The target was the UPF0039 protein MT2917 from Mycobacterium tuberculosis.

Target sequence: MTEALRRVWAKDLDARALYELLKLRVEVFVVEQACPYPELDGRDLLAETRHFWLETPDGEVTCTLRLMEEHAGGEKVFRIGRLCTKRDARGQGHSNRLLCAALAEVGDYPCRIDAQAYLTAMYAQHGFVRDGDEFLDDGIPHVPMLRPGSGQVERP

Starting minibinder: SDQEFWDAVKALADAGDAAGVLERLIDRIADQYRRDRRENPEGAYERFEEAFAEAREQNPELFR

This is the structural model for those sequences.
Amino acid sequence: MTEALRRVWAKDLDARALYELLKLRVEVFVVEQACPYPELDGRDLLAETRHFWLETPDGEVTCTLRLMEEHAGGEKVFRIGRLCTKRDARGQGHSNRLLCAALAEVGDYPCRIDAQAYLTAMYAQHGFVRDGDEFLDDGIPHVPMLRPGSGQVERP
Amino acid sequence: SDQEFWDAVKALADAGDAAGVLERLIDRIADQYRRDRRENPEGAYERFEEAFAEAREQNPELFR
């Protein structure tokens, strides 16, 4: 079955969808990865936040990401976070599909992520480059990454 | 605290903010699972699943 791609503004996100997105995020980040940080950081319902997800015909959410706007020095910069795939749905290109859709919306604006270190090669395929030193987030290594404005990073 | 949590939920519900109520409930469920994993790990995942089901069952108006 082919998952449908959904994209909504946070303000248009109904409670059923929010429940399913947050359930998946908690299952992956809190249960599976034992992340000690609060999963909910107050940004899920901001007016400029967008949620992207894939769902089966039965309405099951299999992959999600969150796209946010930040303003540094008066300039808009996007941030992607909370990208996760349900354990039984991995290895099927779901993350790439959502990432492509989100980056199409980012367009020519710069975009940032704090990537788990084992995923940096995947983000590099989408034009992200390392933008700082690796840091440990309670034992889980992360790398800040930036996709520069004007849409692409050249790889000689 | 529990009282601060339920006061916040009630304020959101009174304002008709279904998404806000749900966000608070899920955050509490995640926190309880973290405590259970540390302090009472036997059955922790089952209690986590039950809490999600209960949140949905106890708040049917949020899902319409």

All structures and binding outcomes described here were predicted computationally, not measured.

The variant carrying I26->K and R37->W was predicted to bind far more weakly than the starting design, the initial baseline. In binder helix 2, I26 had rested against target Y19 and L22, while R37 had touched target A34 and hydrogen-bonded to the V30 backbone. The variant had no reliable placement. A charge on a hydrophobic patch or a lost hydrogen bond could each have contributed.

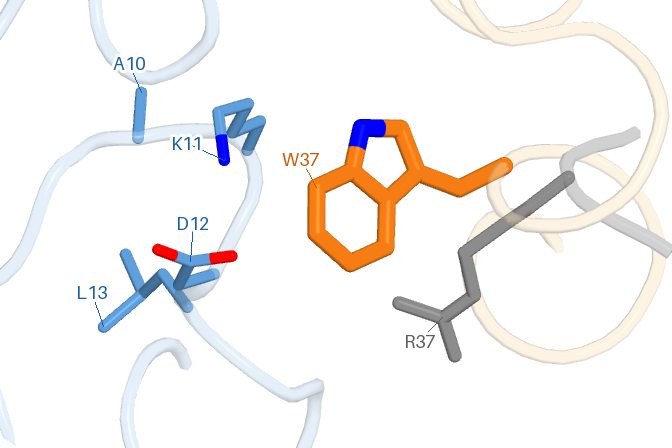
R37->W near target A10, K11, D12 and L13, with the earlier binder overlaid on the new pose (old side chain gray, new orange, target residues blue). In every panel, a dashed line is a polar contact in that particular model; the text counts only contacts that most of the models share.

Combining L22->F, I26->F and A30->W gave a weaker predicted binder than the baseline. The original helix 2 residues had together covered target A15, L18, Y19, L22 and V26. Three larger aromatic side chains may have overcrowded this surface, although no dependable structure emerged to confirm it.

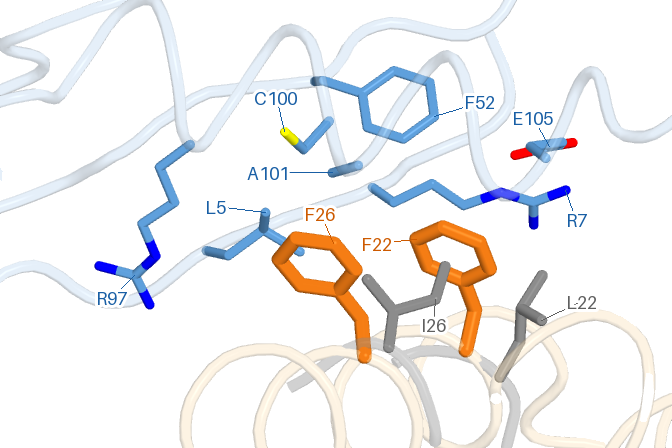
L22->F and I26->F near target L5, R7, F52 and R97, with the earlier binder overlaid on the new pose.

With R34->Y, predicted affinity fell sharply. Binder R34 had lain against target V30 and P36 and hydrogen-bonded to the Y37 backbone. The variant could not be placed with confidence, suggesting that arginine's reach and hydrogen-bond donors suited this target loop better than a rigid ring did.

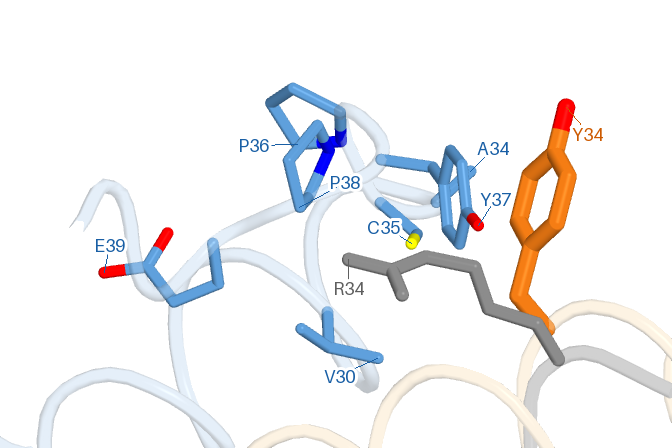
R34->Y beside target V30 and the loop from A34 to E39.

The variant with R34->W, R56->M and F63->I was expected to bind much more weakly than the baseline. Besides replacing R34, it removed the charge that had paired binder R56 with target E20, and the F63 ring that had met target A15, R16 and Y19. Its binding mode was unresolved, and no single edit could be blamed.

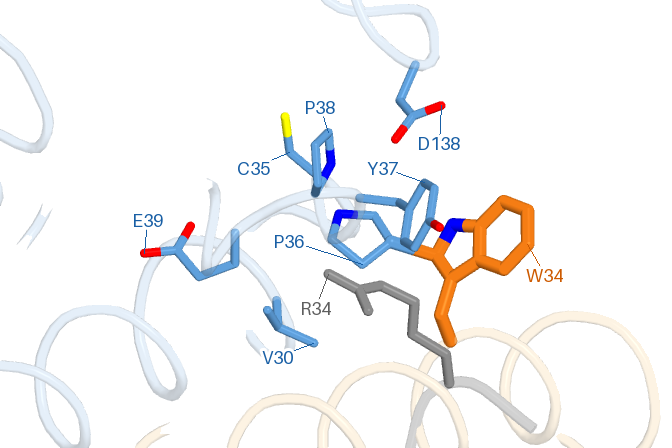
R34->W beside target V30, P36, Y37 and D138.

E50->R with F52->M produced a stronger predicted binder, and both edits entered the baseline. In binder helix 3, M52 retained the phenylalanine's packing against target Y19 and K23 and its backbone hydrogen bond to Y19. Binder position 50 had no persistent contact before or after. Flexible methionine or the altered charge may have helped, but the unchanged contacts did not explain the gain.

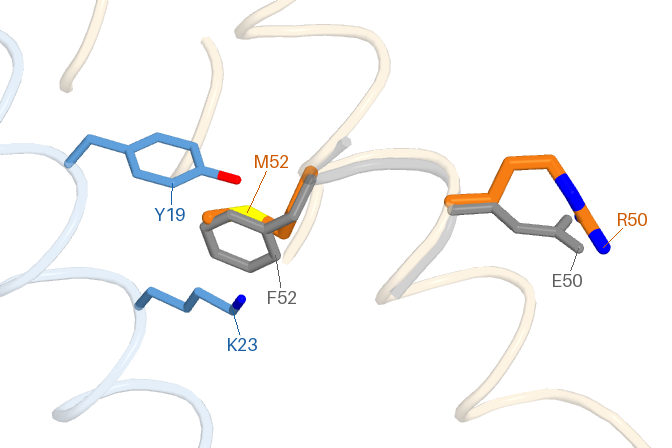
F52->M and E50->R, shown with target Y19 and K23.

When the binder carried R37->K, A51->G and A55->I, its computed affinity rose, and all three edits were kept. Binder K37 gave up the arginine's contacts with target V30 and A34, position 51 remained out of contact, and I55 in helix 3 newly reached target Y19. Added hydrophobic contact with that ring was a plausible benefit, though this variant did not isolate it.

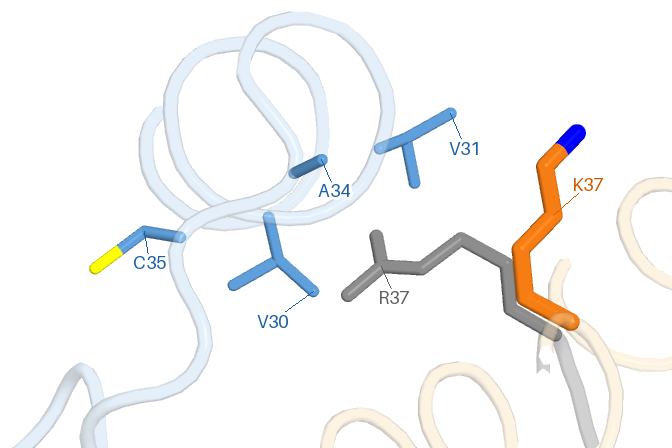
R37->K near target V30, V31, A34 and C35.

The E23->R, Y33->I and F48->L variant was predicted to bind on par with the baseline and was not adopted. Binder L48 preserved contact with target V26, E27 and V31, while I33 kept target V30 but lost V31. Binder R23 shed the glutamate's potential repulsion with target D44, along with its L40 contact. Binder K37 gained hydrogen bonds to the target backbone as packing elsewhere thinned, so the effects may have cancelled.

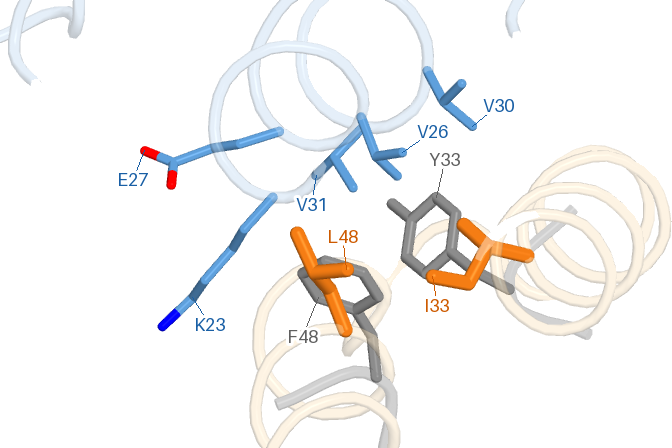
F48->L and Y33->I near target K23, V26, E27, V30 and V31.

Together, I26->M, Y33->I and R34->Y yielded a weaker modelled binder. Binder M26 extended to target K23, and I33 again touched only target V30. Binder Y34 lay along target A34, C35 and P36 without the hydrogen bond to Y37, and binder F63 left target A15 and R16. These losses may have outweighed the new packing.

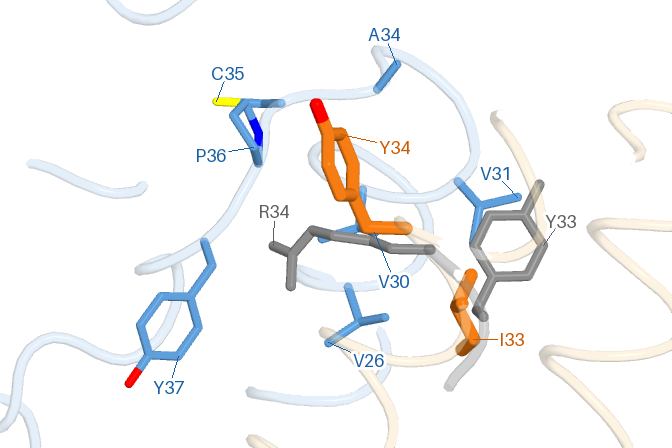
R34->Y and Y33->I near target V30, V31, P36 and Y37.

With Q32->E and I55->A, predicted affinity declined. Binder position 32 made no lasting contact in either form, whereas shortening I55 removed its contact with target Y19. Binder D27 and D31 also came near the similarly charged target E39, so lost packing and repulsion were both possible causes.

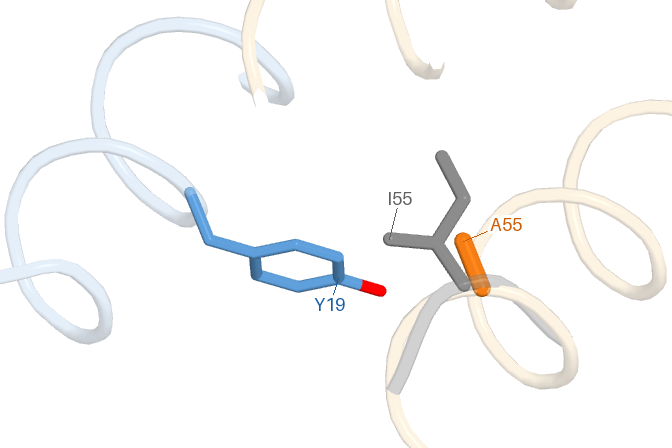
I55->A beside target Y19.

The F63->Q variant was expected to bind far more weakly than the baseline. From the binder's terminal loop, phenylalanine had nestled against target A15, R16 and Y19, and glutamine held none of these contacts. New hydrogen bonds from binder D27 to the target backbone did not compensate, which suggested that this patch needed a large nonpolar partner.

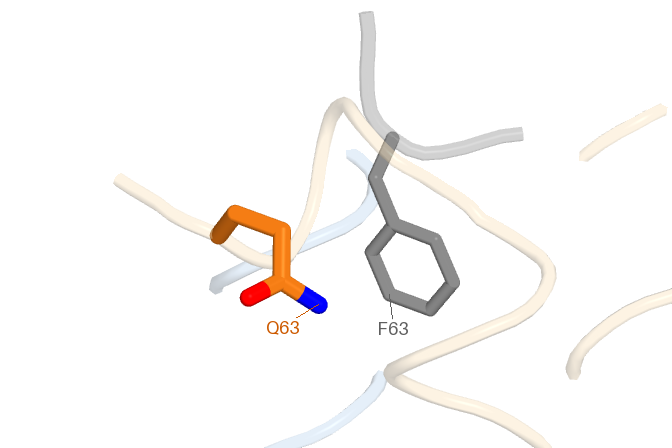
F63->Q, with the earlier binder overlaid on the new pose and no target residue near enough to draw.

Y33->I alone made a slightly stronger predicted binder and joined the baseline. The smaller helix 2 side chain kept target V30 and released V31, whose backbone accepted a hydrogen bond from binder K37. Target K23 gained packing from binder F48 and a salt bridge with binder E49. The modest benefit may have come from these neighboring adjustments.

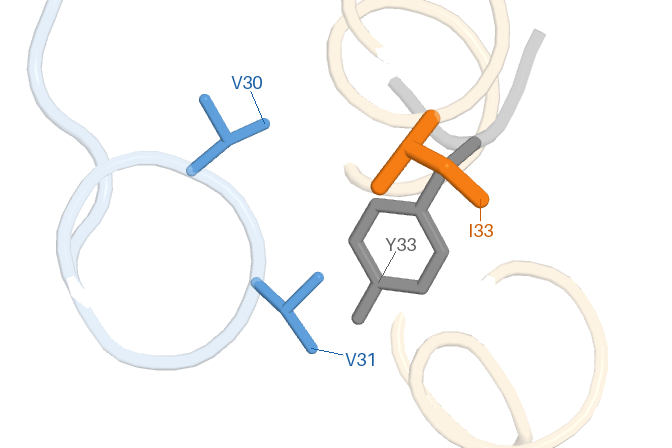
Y33->I beside target V30 and V31.

When L25->P, I33->Y and I55->A were introduced, computed affinity dropped steeply. In the current baseline, binder I33 touched target V30, while binder L25 and I55 made no consistent contact. No credible complex emerged. Because Y33 and A55 had both been present in the starting design, proline disrupting helix 2 seemed the likeliest cause, although it was not tested alone.

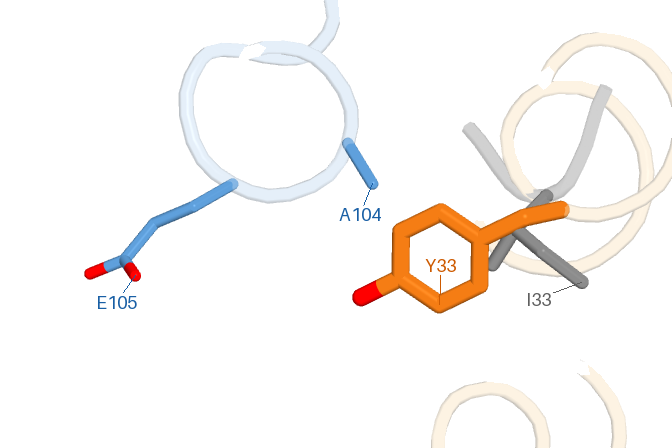
I33->Y near target A104 and E105, with the earlier binder overlaid on the new pose.

The variant bearing E42->D and Q58->R was predicted to bind much more weakly than the baseline. Neither E42, in a binder loop, nor Q58, in helix 3, had engaged the target steadily, and the variant's placement was uncertain. The contacts offered no explanation.

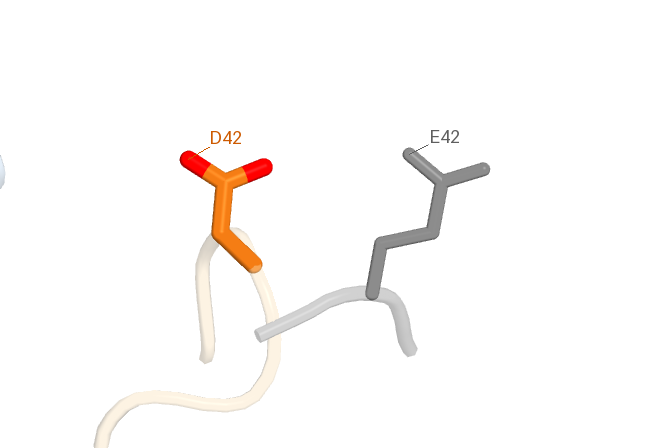
E42->D, with the earlier binder overlaid on the new pose and no target residue within drawing range.

The set I26->W, R34->K and F63->I gave a weaker predicted binder, which sat differently on the target. Binder W26 met target L40 instead of Y19 and L22, and neither binder K34 nor I63 held a contact. In this combination, keeping a positive charge at 34 and a hydrophobic residue at 63 did not preserve the original interactions.

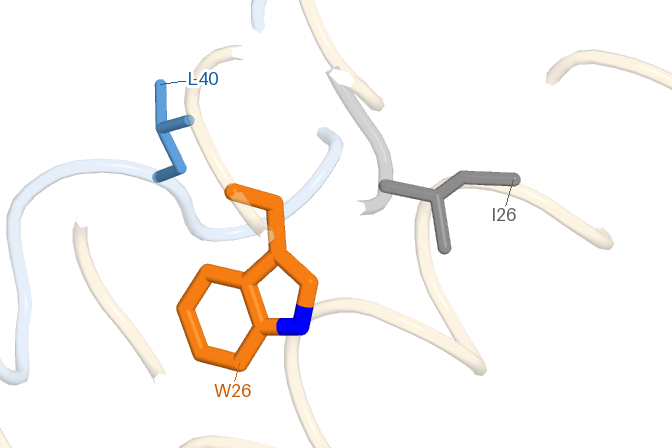
I26->W beside target L40, with the earlier binder overlaid on the new pose.

With R34->W and M52->L, modelled affinity fell far below the baseline. Binder W34 leaned on target P36 and hydrogen-bonded to the backbone of C35 instead of Y37. Binder L52 still touched target Y19 and K23 but lacked the backbone hydrogen bond to Y19, and binder E49 lost its salt bridge. The replacement contacts were apparently poor substitutes, though the edits' effects could not be separated.

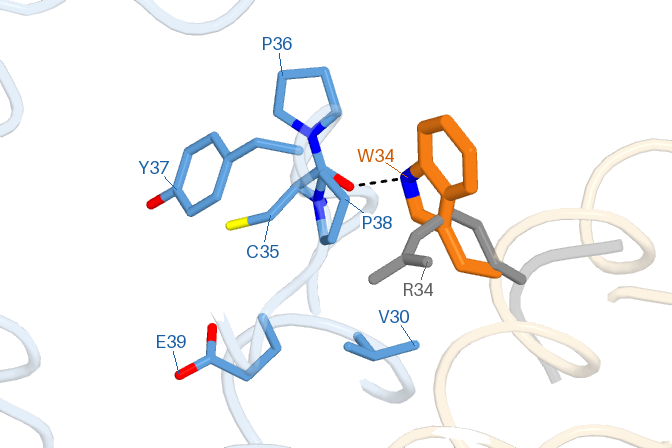
R34->W beside target V30, C35, P36 and Y37.

The I33->V variant was expected to bind about as well as the baseline, which stayed unchanged. Valine touched target V30 and V31, and binder I55 regained target Y19. Meanwhile, binder Y45 parted from target E27, and binder E49 from target K23. Either branched aliphatic residue seemed adequate against the target's valines.

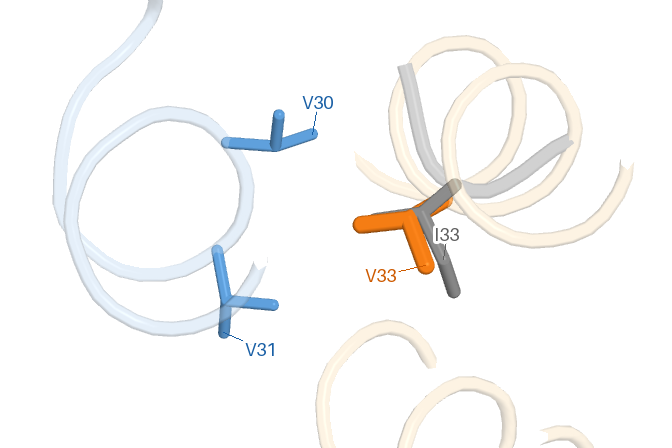
I33->V beside target V30 and V31.

Pairing E23->R with E49->D resulted in a weaker predicted binder. Binder R23 formed a salt bridge with target D44 but approached the positive target R25, while the shorter binder D49 no longer reached target K23. Binder D27 and D31 also neared target E39. The new charge pair may have been outweighed by the lost one and the added repulsion.

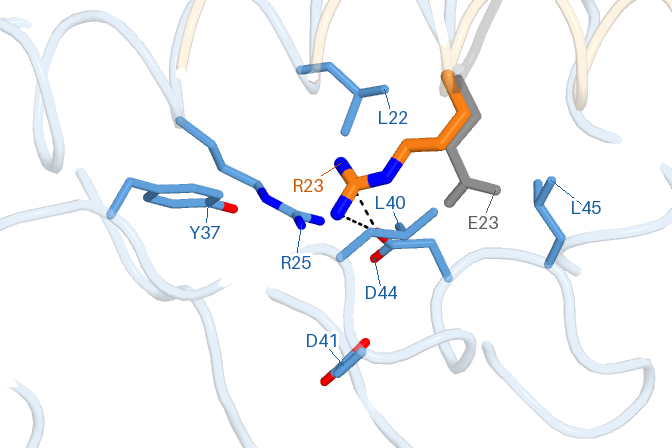
E23->R near target L22, R25, L40 and D44.

The best design overall carried Y33->I, R37->K, E50->R, A51->G, F52->M and A55->I. It was predicted to bind far more strongly than the starting design, through a confidently modelled interface.

Final sequence: SDQEFWDAVKALADAGDAAGVLERLIDRIADQIRRDKRENPEGAYERFERGMAEIREQNPELFR

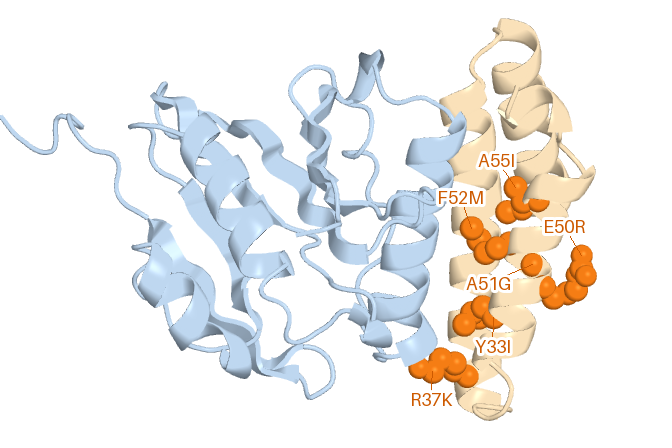
The final complex, with the target pale blue, the binder pale orange and side chains differing from the start shown as orange spheres.

The predictions favored a largely nonpolar binder face along the target helix from A15 to V31. Binder L22, I26, M52 and F63 surrounded target Y19, with the clearest evidence supporting phenylalanine at 63. Further along, small A30 met target V26, isoleucine or valine at 33 covered target V30, and binder Y45 and F48 lay against target E27 and V31. Among polar contacts, the predictions favored arginine at 34, bonded to the target Y37 backbone, as every variant replacing it fared worse. Binder K37 bonded to the target V31 backbone and binder E49 paired with target K23, although neither position was tested alone.

The predictions argued against aromatic residues at binder position 34 and glutamine at 63. On the less direct evidence of combined edits, they also disfavored charge or extra bulk at 26, proline in helix 2, and acidic side chains drawn toward target E39. Positions without steady target contacts could not be assumed safe to change.